# Side-chain substitutions in a minibinder for a Streptomyces ABM domain-containing protein

The starting design is a helical minibinder of 71 residues, set against the strands and helices of an ABM domain-containing protein from Streptomyces.

Target: MSQMALCVRFTLRDGAGEEFDELVQEAVAAVLEHEPDTLVYACSEVEGAPNQRVFFELYADRAAFDEHGRQPHVRHFLSESKKYAEKTEIDHLRPYAGKFPSPPA

Starting binder: NFPEEPTAAASFRRIRELVEGRSSEELRRLLRRLQEADPEEEDRIIEELGFRSYMVAFILAAMIRSALEAR

Nothing here is measured in a laboratory: every structure and every effect is a computed prediction.

The binder's fourth helix lays M55, F58, I59 and A62 on a largely nonpolar target surface that includes V8, F10, F65, L78 and I90. From its first helix, A8 touches target M4, and F12 meets target L6, I90 and H92. Binder E42, D43 and E69 form salt bridges with target K82, R75 and K87, respectively. Each trial is made from, and compared with, the best design so far, called the parent.

Trial 1. D to S at position 43 and E to W at position 69 give a large predicted loss. The substitutions remove the salt bridges to target R75 and K87, and the variant cannot be placed reliably. Charge pairing probably matters, though the bulky tryptophan may also interfere.

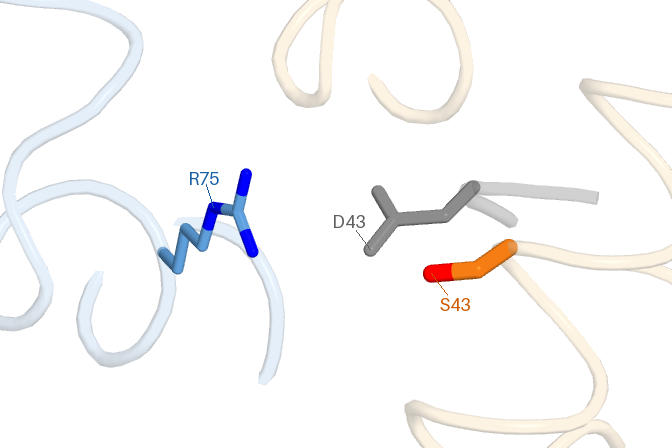
D to S at binder position 43 beside target R75, with the old side chain gray, the new one orange and target residues blue. The close-ups each come from a single predicted structure, whose polar contacts are dashed; the text counts only contacts that most of the models share.

Trial 2. T to D at position 7 and F to Y at position 12 leave the prediction about level, and the parent stays. Binder Y12 keeps target H92 but gives up L6 and I90, while D7 finds no lasting partner. New contacts from binder S53 and Y54 around target G69 may offset these losses and that of the bridge to target K87.

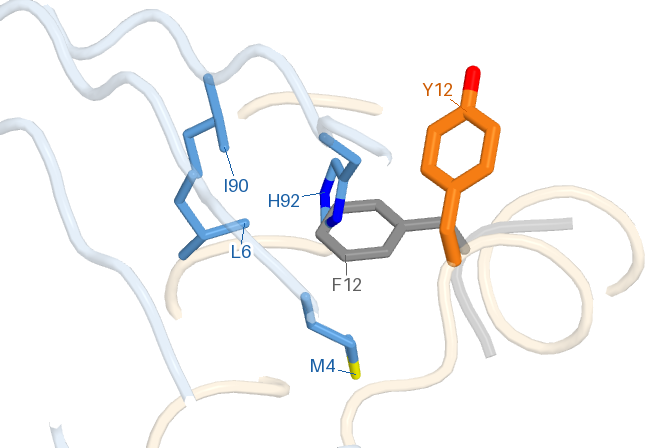
F to Y at position 12, with target M4, L6, I90 and H92.

Trial 3. With I to M at position 59 and A to H at position 62, the predicted effect is strongly negative. Both original residues lean on target I90, and binder A62 also meets target T88. No dependable arrangement emerges, plausibly because a histidine ring cannot fit where a methyl group sits.

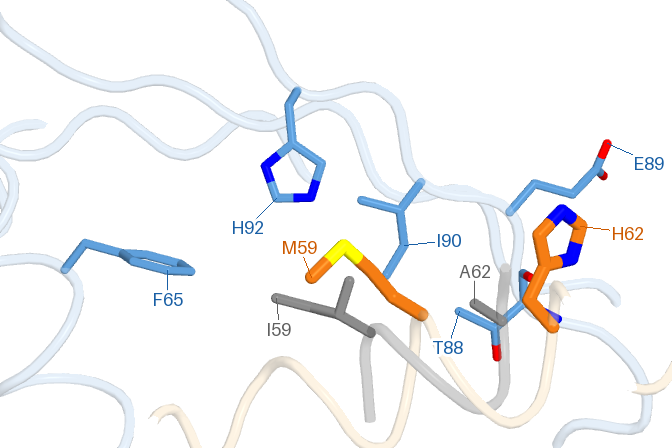
I to M at position 59 and A to H at position 62, near target F65, T88 and I90.

Trial 4. Combining A to N at position 9 with F to I at position 58 is computed to be highly unfavorable. Binder A9 only grazes target H92, whereas F58 nestles among target V8, F10, L78, T88 and I90. The variant's placement is uncertain, but the likelier cause is that isoleucine cannot fill the ring's space.

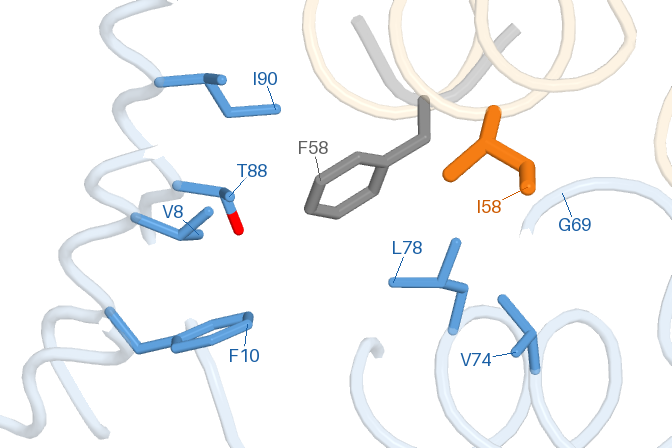
F to I at position 58, among target V8, F10, L78, T88 and I90.

Trial 5. S to R at position 53 and M to G at position 55 bring a large predicted loss. In the parent, S53 has no regular partner, while M55 lies against target F65, G69 and L78. Glycine removes that side chain and tends to loosen helices, which may be why no clear complex is modelled.

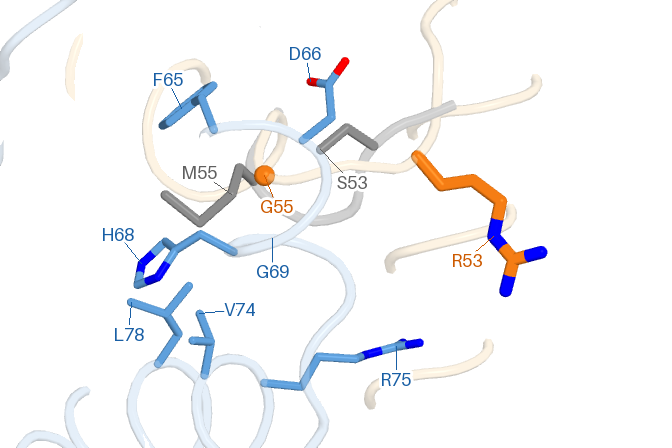
S to R at position 53 and M to G at position 55, overlaid on the parent's pose near target F65, G69 and L78.

Trial 6. For A to D at position 8 and I to A at position 59, the predicted effect is sharply negative. Aspartate would put a charge beside nonpolar target M4, and alanine would shorten the reach toward target I90. Either could explain why the variant finds no convincing seat.

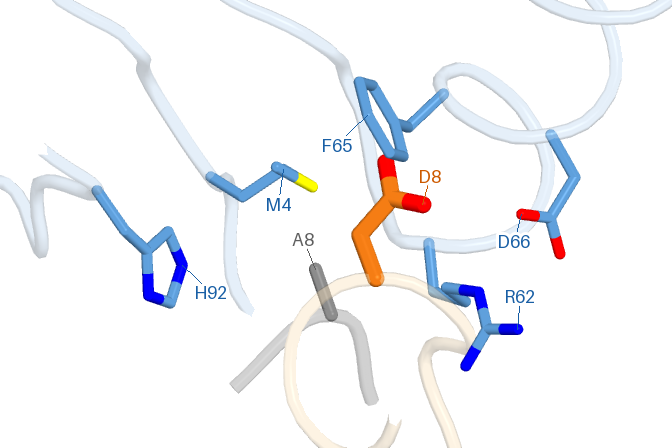
A to D at position 8, overlaid on the parent's pose near target M4, R62, F65, D66 and H92.

Trial 7. The pairing of A to Q at position 8 and M to T at position 55 is computed to be very unfavorable. With no reliable structure, the parent offers the only clues. Glutamine may crowd target M4, and short, branched threonine probably cannot span target F65 and L78 as methionine does.

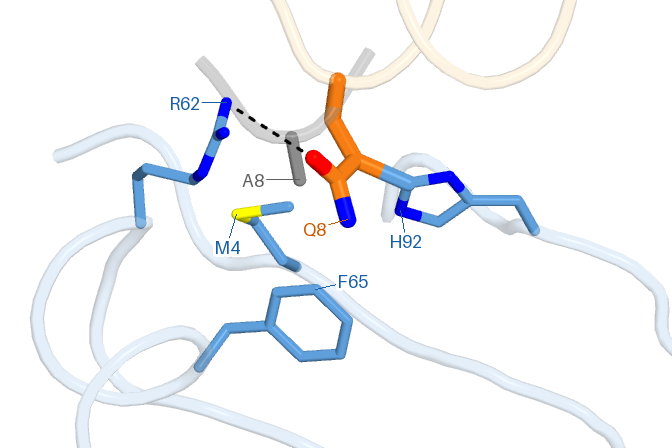
A to Q at position 8, with target M4, R62, F65 and H92.

Trial 8. D to K at position 43 and E to L at position 69 produce a large predicted loss. Lysine would face the like charge of target R75, leucine cannot pair with target K87, and the binder's position becomes uncertain. As different replacements fare similarly in trial 1, losing the acids is the simplest explanation.

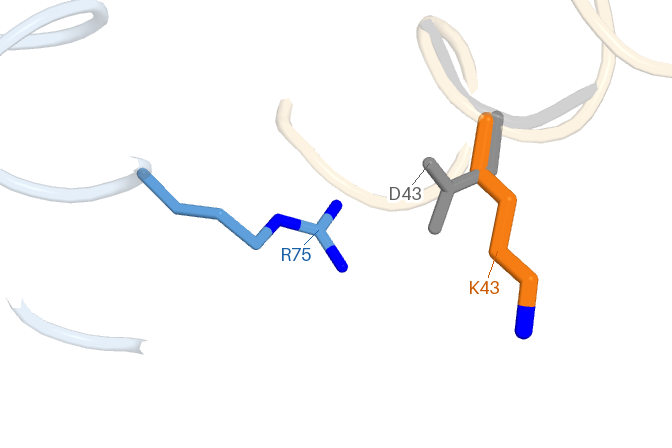
D to K at position 43, overlaid on the parent's pose beside target R75.

Trial 9. Y to P at position 54 and R to Q at position 65 produce a large predicted gain, and this variant becomes the parent. Binder Y54 rests on target R75 and L78, whereas P54 meets G69 and R70 and may stiffen its loop. Binder Q65 stays against target K87 and adds hydrogen bonds to the backbone of target E86 and T88. A neutral amide plausibly suits this strand better than a positive charge beside a lysine, although the trial does not separate the substitutions.

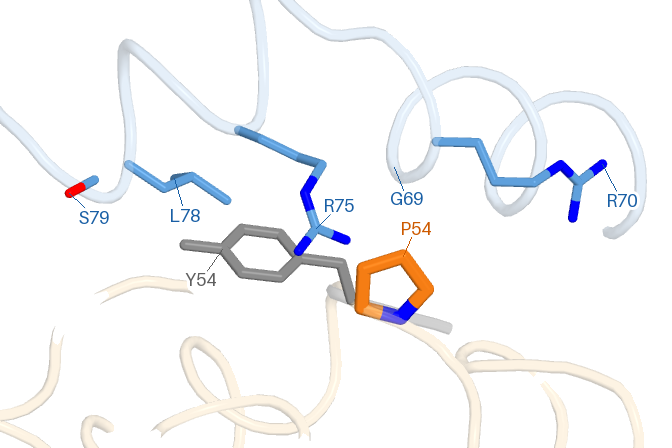
Y to P at position 54, with target G69, R70, R75 and L78.

Trial 10. With L to W at position 34 and D to W at position 43, the predicted effect is negative. Binder W34 keeps the backbone hydrogen bond to target K82 and also leans against it, but W43 hardly reaches target R75. The added contact apparently fails to repay the lost salt bridge and the looser fit of binder M55 and I59.

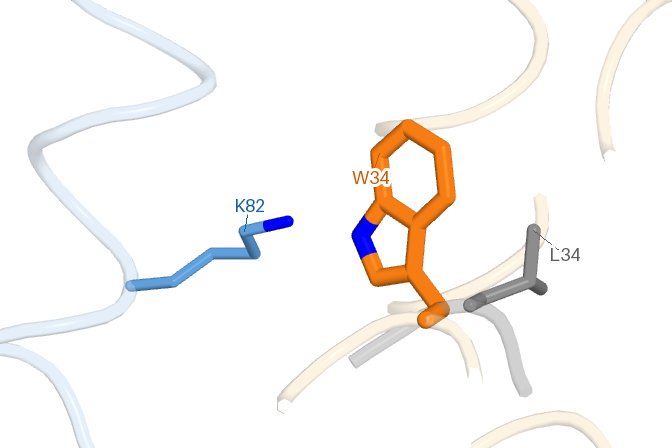
L to W at position 34, beside target K82.

Trial 11. A to I at position 8 and A to K at position 62 lead to a large predicted loss. In this parent, A8 sits by target F65 and D66, and A62 by target T88 and I90. The variant has no trustworthy placement, suggesting again that at least one of these sites lacks room for a larger side chain.

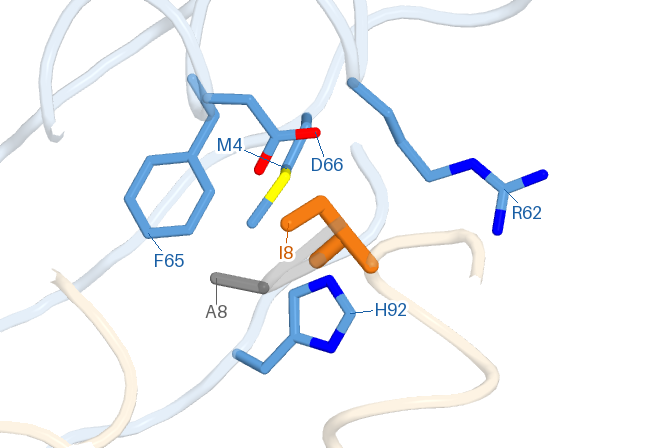
A to I at position 8, overlaid on the parent's pose near target M4, F65 and D66.

Trial 12. E to Q at position 42, together with E to A at position 69, is computed to be strongly unfavorable. The salt bridges to target K82 and K87 both vanish. Glutamine is close to glutamate in size yet only brushes the lysine, which suggests that charge holds this contact.

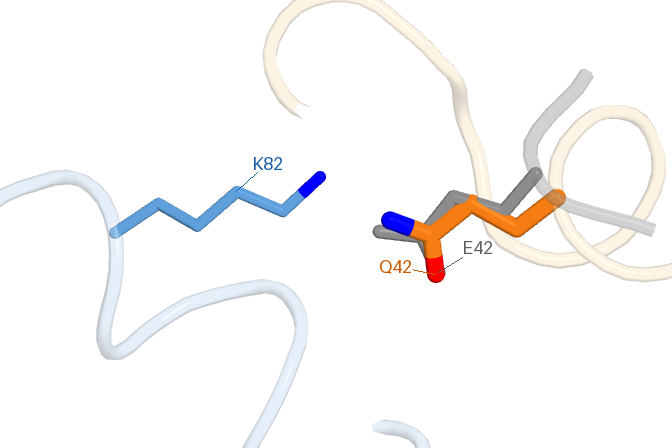
E to Q at position 42, beside target K82.

Trial 13. For T to D at position 7 and S to L at position 11, the predicted effect is positive, and both pass into the parent. Unlike serine, L11 lies along target R62, which also gains hydrogen bonds to the backbone of binder E5 and D7. Leucine may suit the nonpolar stem of the arginine. Since D7 brings no evident benefit in trial 2, L11 is the likelier contributor.

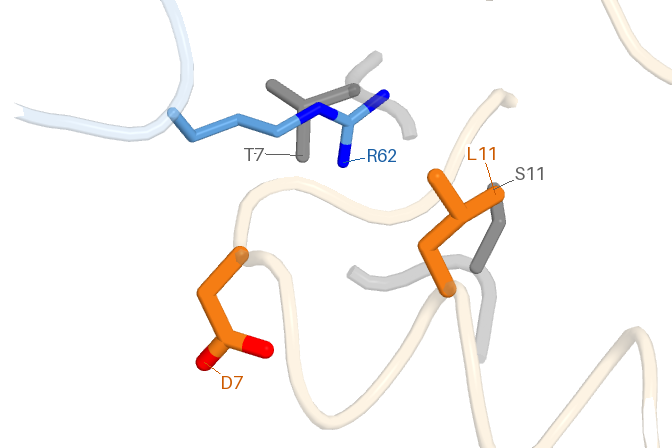
T to D at position 7 and S to L at position 11 beside target R62, with the old binder overlaid on the new pose.

Trial 14. D to T at position 7 and L to M at position 11 are computed to be roughly neutral, so the parent is kept. Binder T7 retains the hydrogen bond to target R62, as expected of a backbone contact, and M11 touches target R62 and F65. Either nonpolar side chain seems to serve at position 11.

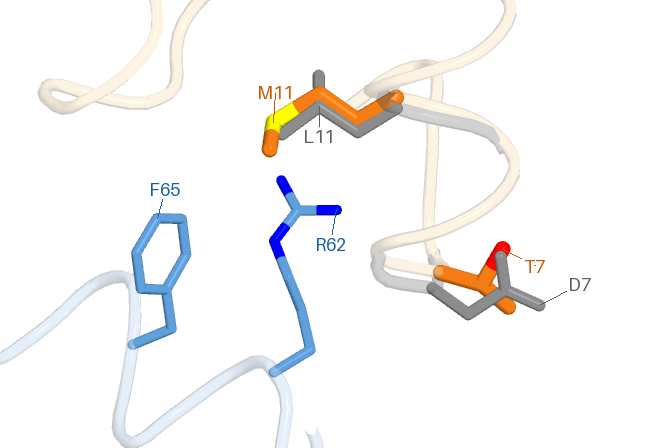
D to T at position 7 and L to M at position 11, with target R62 and F65.

Trial 15. F to S at position 12 and E to I at position 42 give a large predicted loss. Serine keeps target H92 but no longer reaches L6, and isoleucine forfeits the bridge to target K82. Binder R52 also comes close to the like charge of target R62. Each change may contribute.

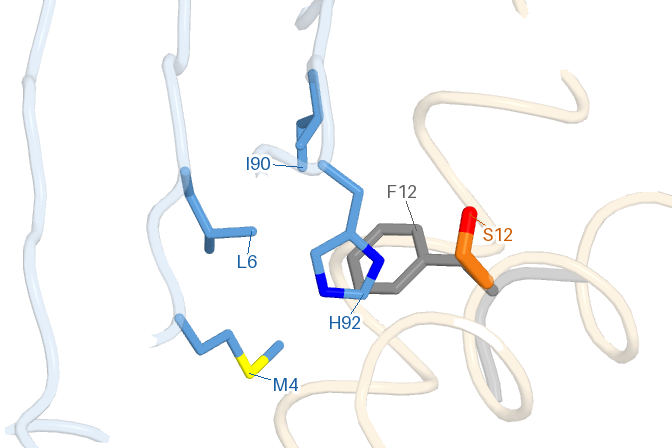
F to S at position 12, with target M4, L6, I90 and H92.

Trial 16. With E to I at position 5 and M to W at position 55, the predicted effect is negative. Binder I5 preserves the backbone hydrogen bond to target R62. Binder W55 reaches target L6 and hydrogen bonds to the backbone of F65, but leaves L78, while binder I59 loses target F65. The rigid ring may disturb a fit that flexible methionine allows.

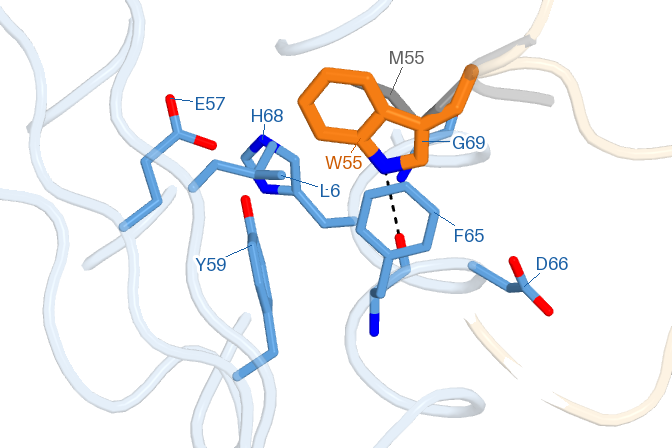
M to W at position 55, near target L6, F65, H68 and G69.

Trial 17. A to G at position 8 and P to Y at position 54 make little predicted difference, and neither is kept. Binder G8 merely skims target M4 and H92, while Y54 holds target G69 and R70 and trades D66 for R75. Proline thus appears dispensable, which points to binder Q65 in trial 9 without proving its role.

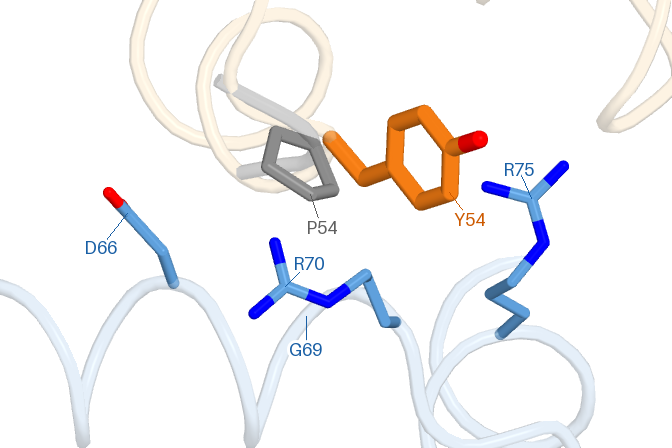
P to Y at position 54, with target D66, G69, R70 and R75.

The best design overall is that of trial 13. It carries D7, L11, P54 and Q65, has a confidently modelled interface and shows a large predicted gain over the start.

Final binder: NFPEEPDAAALFRRIRELVEGRSSEELRRLLRRLQEADPEEEDRIIEELGFRSPMVAFILAAMIQSALEAR

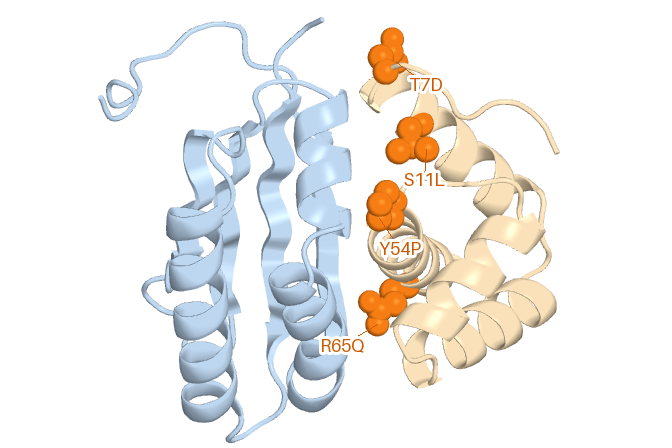
The final complex, with the target pale blue, the binder pale orange and side chains that differ from the start as orange spheres.

Against this target, the predictions favor a closely fitted nonpolar center on the binder: aromatic F58, flexible M55, I59 and small A62, supported by an aromatic residue at position 12 and a small one at position 8. Around it, they favor acids at positions 42, 43 and 69 facing target K82, R75 and K87, glutamine at position 65 against the target's strand backbone, and leucine or methionine at position 11 beside target R62. Positions 7 and 54 appear more tolerant. Because the substitutions come in pairs, these individual preferences are inferences. The predictions argue against removing the acids, shrinking the central side chains, or adding bulk at positions 8, 55 and 62.